# Editing an antibody Fv against a Marinobacter DUF2384 protein

The starting design was an antibody Fv that sat across a long loop and the flanking helices of a DUF2384 domain-containing protein from Marinobacter. All structures and outcomes described here were computed, and none was confirmed by experiment.

Target sequence: MNHAPGETTIEQHRAGLKAAIRILQAWGIEGPDQARILNIDQALVDAPETIDTTAQSQLTKISYLLNIHASLKELFQNPENHSGFMMSINQNPPYYGQRPLDFVLTGKLEAIKEVFESLELLKYGQ

Starting design: VH: EVKLVESGGGLVKPGGSLKLSCTASGIDVEEYLMSWVRQIPEKRLEWVASIRLADRTYYPDSVKGRFTISRDNVRNILYLQMSSLRSEDTALYYCARLSVEDYWGQGTLVTVSS VL: DIVMTQAAFSNPVTLGTSASISCRSTKSLLNIFGNNDLYWYLQKPGQSPQLLIYQGSNRASGVPDRFSSSGSGTDFTLRISRVEAEDVGVYYCAQLLTEVITFGGGTKLEIK

This is the structural model for those sequences.
């Protein structure tokens, strides 16, 4: 089903939001931080199916979170290493002693993008 | 060139409070793990606080609840708020980035004495 | 907390010969990425500490190749070949594996 190029339906937005919340929960990020990171009210964290607007900035952040999750699944066979990667102190660039999770916890798109880009470098061998 | 300059040390009575500052240049304190490390004269180094992205903070049990690390990302200053000070907190306090690349200030002396 | 243990003094060495400094941790420092998060610092008299070795065996920028570190898991050794007078100071190992950072007690390099 297609709308104008680059547009997302409310149903796609709701599905992406639900998936992003589950991903954040799997990484150990709790509800108030989920709301802040996703830039939504806590009520929407608790009931994501009730969102009735679409915002491109939210969709971009959701897309990076989903892509980080997909990259982790591609890189690590053991699911425990998906959250393990995010929660572990990482001395390699760009982390330099911080957890990849810490970057996501900023809620800043640029920091989340850095996590995704670092995983893409690992996937393709440098 | 990265430069870290500590200030705010001095003499304080037991039970008192003191706030240390670390002015940074050549590095944005917002972007990196930043730490405070103290050294009792002629004794070992002891890490006492770190702040990571998203203002996540960590402390050893020896200072937890008494020390608070924070930063002003606009002015590029790292802080250590110390309260309920004890004589064993007497030390030279370093501001540092501890990583695969390190930077240390010169230290600021805190003396806790009657 | 992970405890880092060092002897307070090295065996005395003659200038131009080798010195070795041991460090032991109460838990393995091998992280999930395959690196040992063991770090060595030198504090020369009157100076702030400076990094010598990061992640077990990598020399920090500007550190001469006469400094090397070996070991894995819980046992690590810093070796200084061709010891020079400027190497005098206290050598600290540290672990940066966890949110809680711990330093060894320091080993003072003794030269005859």
């Amino acid at each position: 089903m297609n709308h104008a190029p680059g547009e997302t339906t409310i149903e796609q937005h709701r599905a992406g939001l639900k998936a992003a919340i589950r991903i954040l929960q799997a990484w150990g990020i709790e509800g108030p931080d989920q709301a802040r990171i996703l830039n939504i009210d806590q009520a929407l964290v608790d009931a994501p199916e009730t969102i009735d607007t679409t915002a491109q900035s939210q969709l971009t952040k959701i897309s990076y979170l989903l892509n980080i999750h997909a990259s982790l699944k591609e890189l690590f066979q053991n699911p425990e290493n998906h959250s393990g990667f995010m929660m572990s102190i990482n001395q390699n660039p760009p982390y330099y002693g911080q957890r990849p999770l810490d970057f996501v916890l900023t809620g800043k798109l640029e920091a989340i993008k850095e996590v995704f880009e670092s995983l893409e470098l690992l996937k393709y061998g440098q | 060139e990265v430069k870290l300059v500590e200030s705010g040390g001095g003499l304080v009575k037991p039970g008192g409070s003191l706030k240390l500052s670390c002015t940074a240049s050549g590095i944005d304190v917002e972007e990196y793990l930043m730490s405070w490390v103290r050294q009792i004269p002629e004794k070992r180094l002891e890490w006492v606080a770190s702040i990571r992205l998203a203002d996540r903070t960590y402390y050893p049990d020896s200072v937890k609840g008494r020390f608070t690390i924070s930063r002003d990302n606009v002015r590029n200053i790292l802080y250590l708020q110390m309260s309920s000070l004890r004589s064993e907190d007497t030390a030279l306090y370093y501001c540092a980035r501890l990583s695969v690349e390190d930077y240390w200030g010169q230290g600021t002396l805190v003396t806790v004495s009657s | 907390d992970i405890v880092m243990t060092q002897a307070a003094f090295s065996n005395p060495v003659t200038l131009g010969t080798s010195a070795s400094i041991s460090c032991r941790s109460t838990k393995s420092l091998l992280n999930i990425f395959g690196n040992n998060d063991l770090y060595w610092y030198l504090q020369k008299p009157g100076q702030s500490p400076q990094l010598l070795i990061y992640q077990g065996s990598n020399r920090a920028s500007g550190v001469p190749d006469r400094f090397s570190s070996s070991g894995s898991g819980t046992d690590f050794t810093l070796r200084i070949s061709r010891v020079e007078a400027e190497d005098v100071g206290v050598y600290y190992c540290a672990q940066l594996l966890t949110e809680v950072i711990t330093f060894g007690g320091g080993t003072k390099l003794e030269i005859k």

Residues are numbered sequentially along each chain, without an antibody numbering scheme. The backbones of heavy-chain E31 and L53 hydrogen-bonded to Q98 in the target loop, while CDR-H2 lay against the target helix carrying D102, F103, L105 and T106. Heavy-chain E30 formed a salt bridge with target K108, and heavy-chain V100 rested on target Y96. The light chain gathered around target Q91 and reached target F85 through CDR-L1. Each candidate was made from the best design so far, called the parent sequence.

1. Heavy-chain V100->F with light-chain D37->H gave a large predicted loss. In the parent sequence, the CDR-H3 valine lay against target Y96 and the CDR-L1 aspartate grazed target Q91. The candidate could not be placed reliably, so its contacts were unknown. The added rings may have crowded the target loop, but neither edit could be blamed individually.

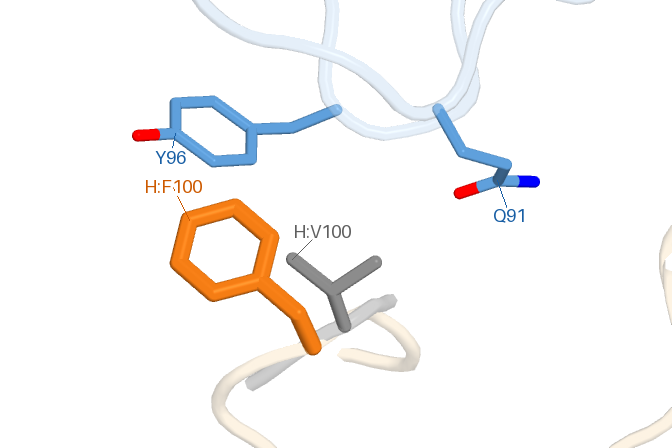
Heavy-chain V100->F is overlaid on the parent pose near target Q91 and Y96, with the old side chain gray, the new one orange and target residues blue. Each close-up shows one of several predicted models, with close polar atoms joined by dashes; the discussion ignores those that don't recur across predictions.

2. Heavy-chain V100->I with light-chain D37->E produced a predicted gain, and both edits entered the parent sequence. Each added a single carbon while preserving the side chain's chemistry. Isoleucine kept the contact with target Y96 and extended to Q91 and P93, while glutamate settled against target Q91. Nearby, light-chain Q55 gained a hydrogen bond to target N92 and light-chain L96 closed onto target Q91, although heavy-chain A54 left target T106. The extra reach probably improved the fit around the loop.

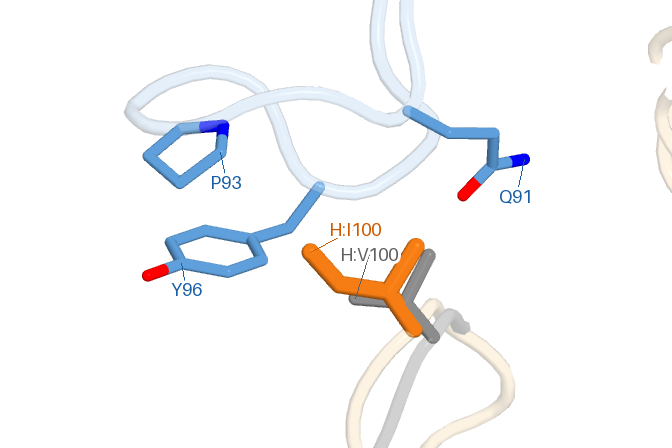
Heavy-chain V100->I is shown with target Q91, P93 and Y96.

3. The reversion heavy-chain I100->V, made alone, caused a large predicted loss. Valine touched target Q91 but no longer P93 or Y96. Despite some new contacts elsewhere, heavy-chain S99 also lost target Y96, and light-chain E37 lost target Q91. This isolated the isoleucine's contribution and suggested that its extra carbon helped seat its neighbours too.

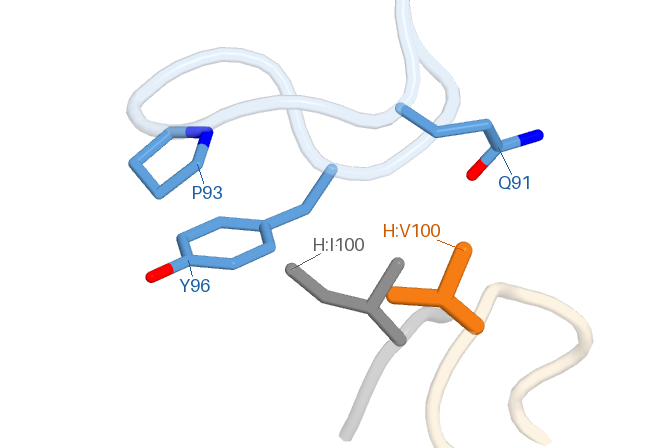
Heavy-chain I100->V appears beside target Q91, P93 and Y96.

4. Light-chain F33->L brought a predicted gain and was carried forward. The CDR-L1 phenylalanine had lain against target F85, S88 and N90. Leucine kept F85 and exchanged the polar partners for target F76. The smaller, branched side chain apparently fitted this aromatic patch better, finding more uniformly hydrophobic surroundings.

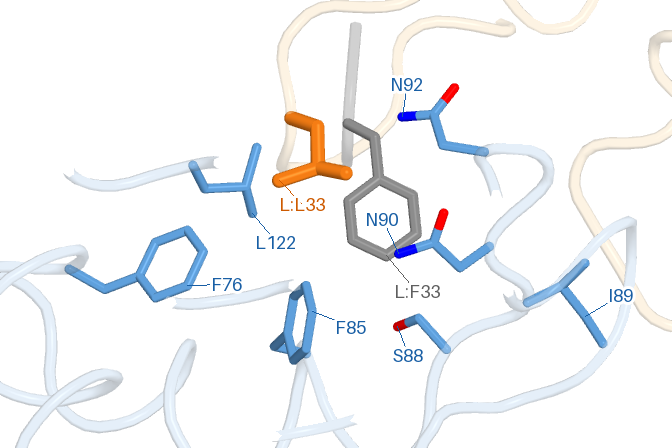
Light-chain F33->L is shown among target residues including F76, F85, S88 and N90.

5. Combining heavy-chain R52->K and S99->G with light-chain Y39->H led to a predicted loss. The CDR-H2 lysine formed a salt bridge with target D102, but gave up the arginine's contact with target I89 and approached the like charge of target R99. Glycine in CDR-H3 lost the serine's hydrogen bonds to target Q91 and its contact with Y96. Histidine found no stable partner where tyrosine had brushed target Q91. The lost hydrogen bonds were a plausible cause, though the edits were not separated.

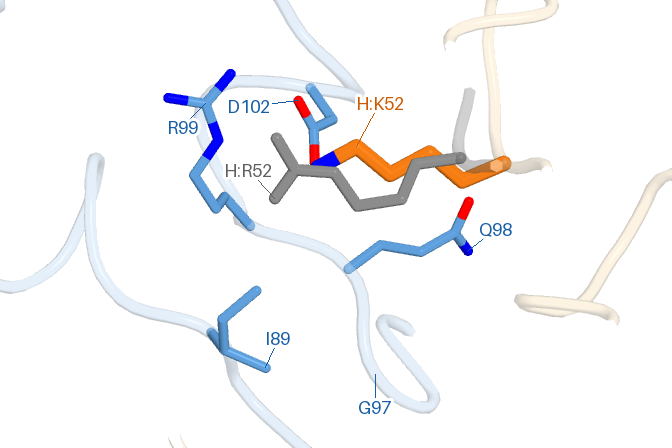
Heavy-chain R52->K is drawn with target I89, Q98, R99 and D102.

6. Heavy-chain A54->G and I100->V, together with light-chain E37->D, resulted in a large predicted loss. Every edit shortened a side chain. Glycine lost the alanine's contact with target L105, valine kept target Q91 and Y96 but missed P93, and aspartate only skimmed target Q91. The valine edit had been costly by itself in candidate 3, so it may have explained much of this result.

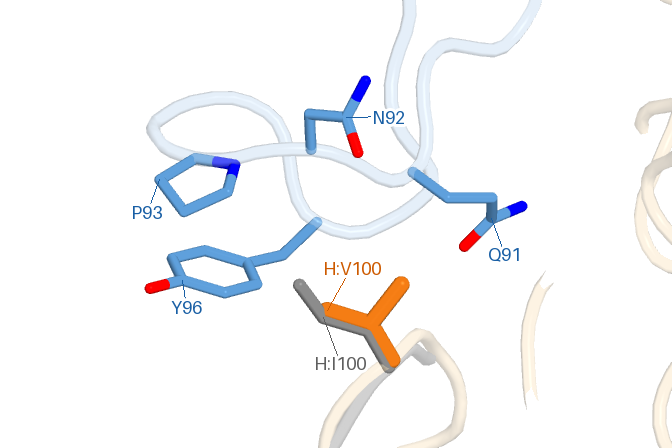
Heavy-chain I100->V is shown against target Q91, N92, P93 and Y96.

7. For heavy-chain L53->G, the predicted loss was large. This CDR-H2 leucine had spanned the target's loop and helix, touching Q98, D102, F103 and T106 while its backbone hydrogen-bonded to Q98. No dependable pose emerged for the candidate. Glycine could in principle make the same backbone bond, so the missing side chain or added flexibility was the likelier problem.

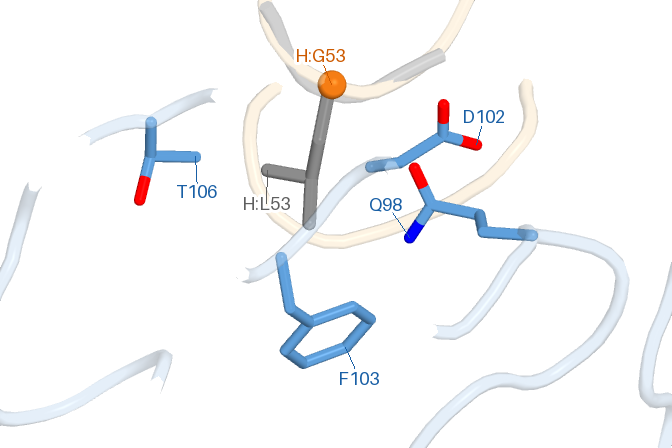
Heavy-chain L53->G is overlaid on the parent pose beside target Q98, D102, F103 and T106.

8. Pairing heavy-chain L53->R with heavy-chain S99->N yielded a predicted loss. Arginine preserved the leucine's contacts and added a salt bridge to target E114. Asparagine stayed against target Y96 and bonded to its backbone, but abandoned the serine's hydrogen bonds to target Q91. The cost could have come from releasing Q91, from placing a charge beside target F103, or from both.

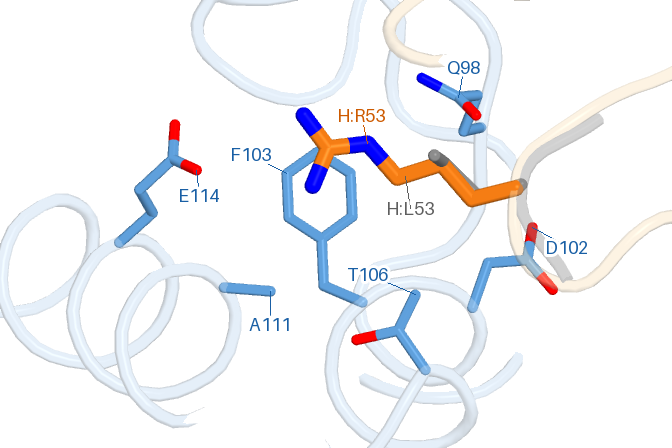
Heavy-chain L53->R appears with target Q98, D102, F103, T106 and E114.

9. Heavy-chain L53->M left the prediction essentially unchanged, and the parent sequence kept leucine. Methionine retained the backbone hydrogen bond to target Q98 and lay against Q98, F103 and T106, though no longer D102. A hydrophobic side chain of similar size seemed to be an adequate substitute.

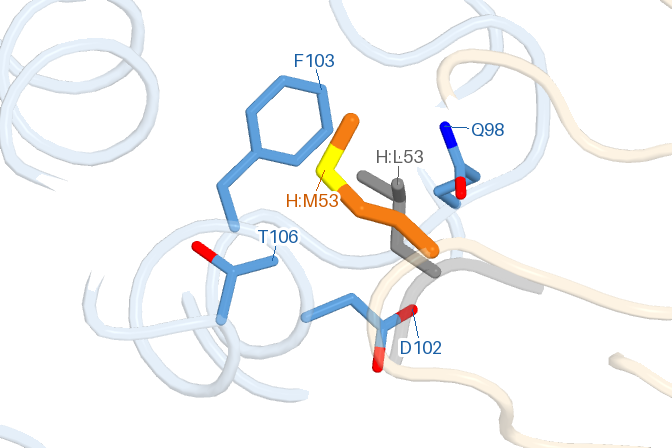
Heavy-chain L53->M is shown with target Q98, D102, F103 and T106.

10. With heavy-chain A54->Y and I100->S, the candidate showed a large predicted loss. Tyrosine kept the contact with target L105 and added hydrogen bonds to target D33 and R36. Serine, however, scarcely reached target Y96, where isoleucine had covered Q91, P93 and Y96, and heavy-chain S99 lost a hydrogen bond to target Q91. Given candidate 3, removing the isoleucine was the likelier cause, and the tyrosine's own effect remained unknown.

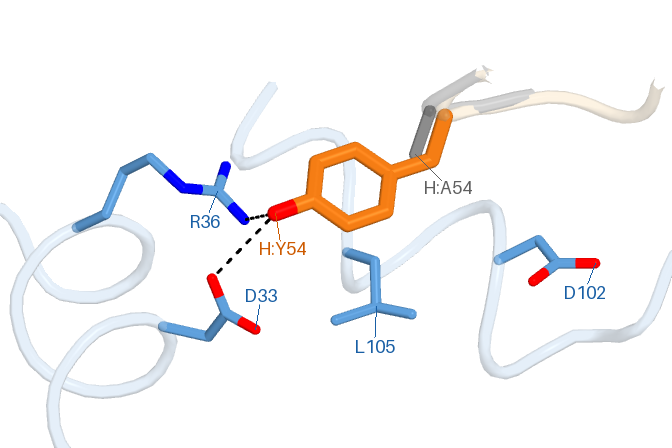
Heavy-chain A54->Y is drawn near target D33, R36, D102 and L105.

11. Heavy-chain S99->F incurred a large predicted loss. Serine had sat against target Y96 while hydrogen-bonding to the backbone and side chain of target Q91. With phenylalanine, the placement of the Fv became uncertain. The ring lacked a hydroxyl and was probably too bulky for a position so close to the target loop.

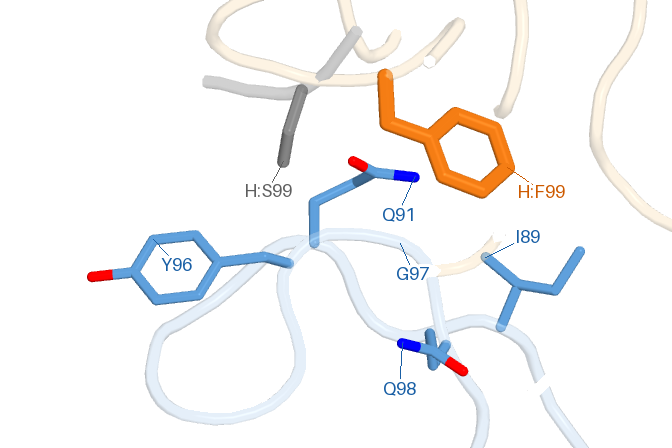
Heavy-chain S99->F is shown among target I89, Q91, Y96, G97 and Q98.

12. Heavy-chain L33->A made no appreciable predicted difference, so the parent sequence stayed as it was. The CDR-H1 leucine had touched target G97 and Q98, and alanine still reached Q98. Most of the leucine's bulk therefore appeared dispensable here.

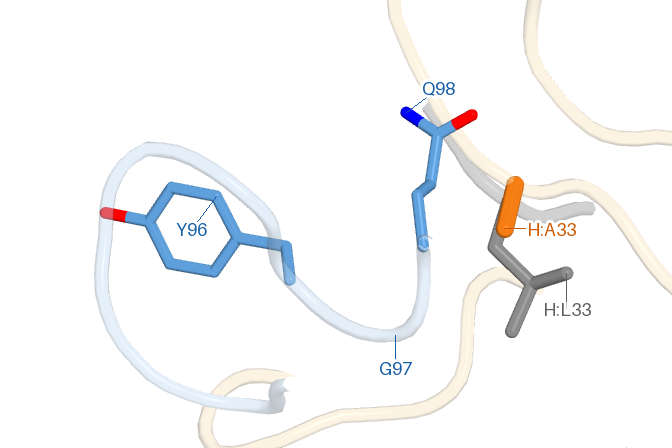
Heavy-chain L33->A appears beside target Y96, G97 and Q98.

13. The edit heavy-chain L53->E ended in a large predicted loss. The leucine had nestled among target Q98, D102, F103 and T106, whereas the glutamate candidate had no trustworthy pose. A carboxylate there would probably have been repelled by target D102 and poorly solvated beside F103. That reading fitted the tolerance of methionine and the contacts retained by arginine.

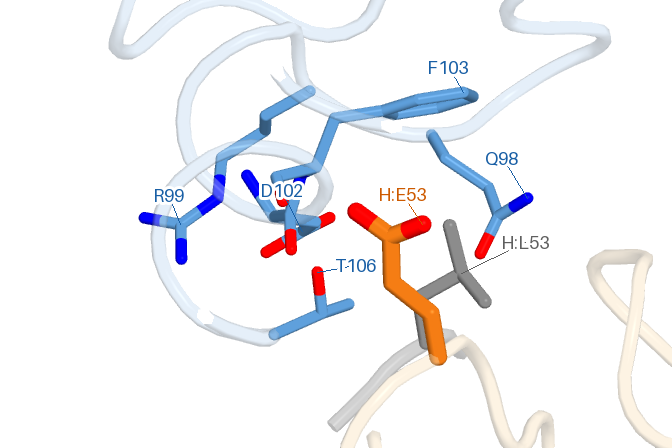
Heavy-chain L53->E is overlaid on the parent pose near target Q98, R99, D102, F103 and T106.

14. Heavy-chain S99->R came out as a large predicted loss. The serine's close hydrogen bonding to target Q91 gave way to a complex too uncertain to interpret. Arginine is a capable hydrogen-bond donor, so its size, as with phenylalanine, was a likely obstacle, perhaps compounded by its charge.

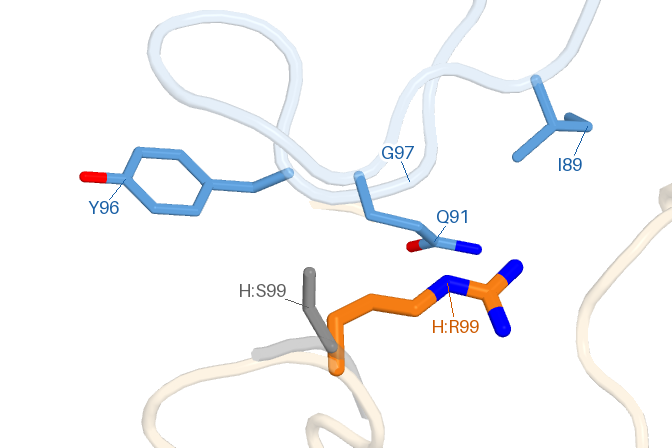
Heavy-chain S99->R is drawn with target I89, Q91, Y96 and G97.

15. On its own, light-chain E37->D registered a predicted loss. Glutamate had rested against target Q91, which aspartate could only just reach. Because the charge was unchanged, length was the probable reason. Together with candidate 3, this indicated that both edits in candidate 2 were worth keeping.

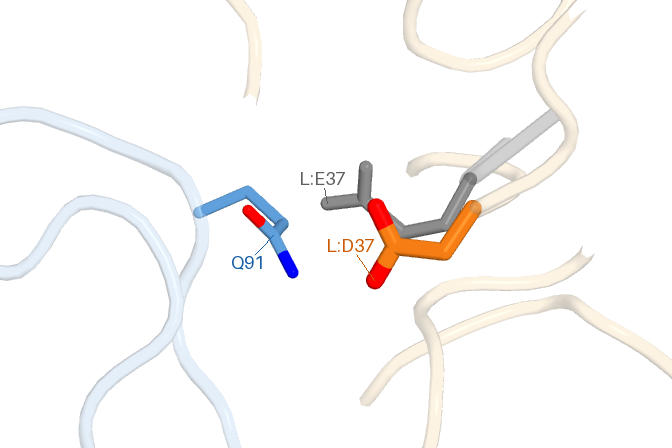
Light-chain E37->D is shown next to target Q91.

16. Heavy-chain S99->A gave a predicted loss. Alanine stayed against target Y96 but lost the hydrogen bonds to target Q91. This was the cleanest test of the serine hydroxyl, and the milder penalty compared with phenylalanine or arginine suggested that small size preserved the pose while the hydroxyl improved it.

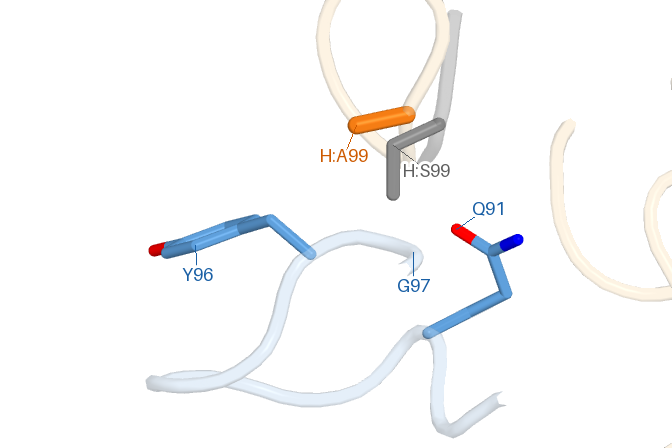
Heavy-chain S99->A appears with target Q91, Y96 and G97.

17. Heavy-chain E31->K and L33->A, combined with light-chain I101->Y, delivered a predicted gain, and all three edits were kept. The CDR-H1 lysine preserved the backbone hydrogen bond to target Q98 despite the charge reversal, and alanine again touched target Q98 but not G97. In CDR-L3, tyrosine hydrogen-bonded to target Q91, where isoleucine had made no consistent contact. That bond was an attractive explanation, since the alanine edit alone had been neutral, but neither the tyrosine nor the lysine was tested separately.

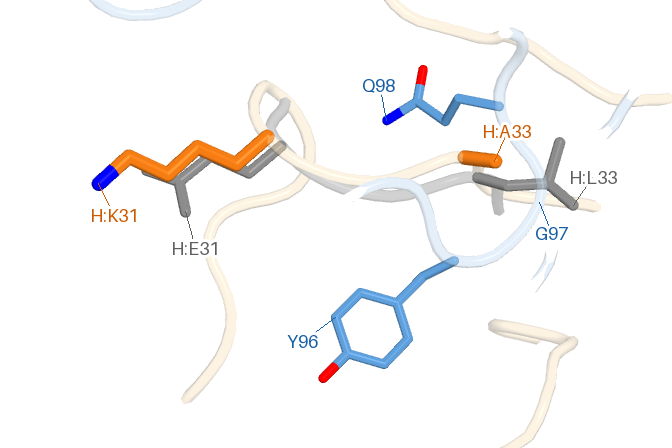
Heavy-chain L33->A and E31->K are shown with target Y96, G97 and Q98.

Candidate 17 was the best design overall, with a confidently modelled interface and a large predicted gain over the start. It carried heavy-chain E31->K, L33->A and V100->I, and light-chain F33->L, D37->E and I101->Y.

Final design: VH: EVKLVESGGGLVKPGGSLKLSCTASGIDVEKYAMSWVRQIPEKRLEWVASIRLADRTYYPDSVKGRFTISRDNVRNILYLQMSSLRSEDTALYYCARLSIEDYWGQGTLVTVSS VL: DIVMTQAAFSNPVTLGTSASISCRSTKSLLNILGNNELYWYLQKPGQSPQLLIYQGSNRASGVPDRFSSSGSGTDFTLRISRVEAEDVGVYYCAQLLTEVYTFGGGTKLEIK

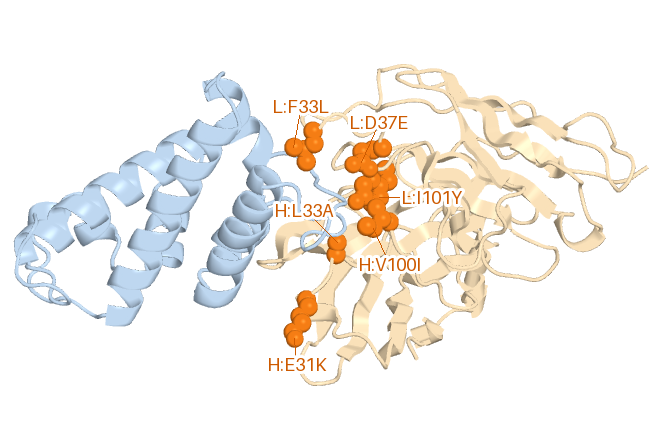
The whole final complex is shown with the target pale blue, the binder pale orange and the side chains that differ from the start as orange spheres.

The predictions favored a binder that fitted closely around the target loop from Q91 to Q98. At heavy-chain 100 they preferred isoleucine, which covered target Q91, P93 and Y96. At heavy-chain 99 they preferred serine, small and able to hydrogen-bond to target Q91. That same glutamine was met by light-chain E37, which outperformed the shorter aspartate, and by light-chain Y101, whose individual benefit remained unproven.

On either side, the predictions favored medium-sized hydrophobic residues: leucine or methionine at heavy-chain 53 against target Q98, F103 and T106, and leucine at light-chain 33 against target F76 and F85. Backbone hydrogen bonds from heavy-chain 31 and 53 held target Q98 in both the starting and final models, while alanine sufficed at heavy-chain 33.

The choices to avoid, by these predictions, were bulk or loss of the hydroxyl at heavy-chain 99, a shorter side chain at heavy-chain 100 or light-chain 37, and glycine or glutamate at heavy-chain 53. New salt bridges or hydrogen bonds from CDR-H2 did not rescue candidates that also gave up contacts around target Q91.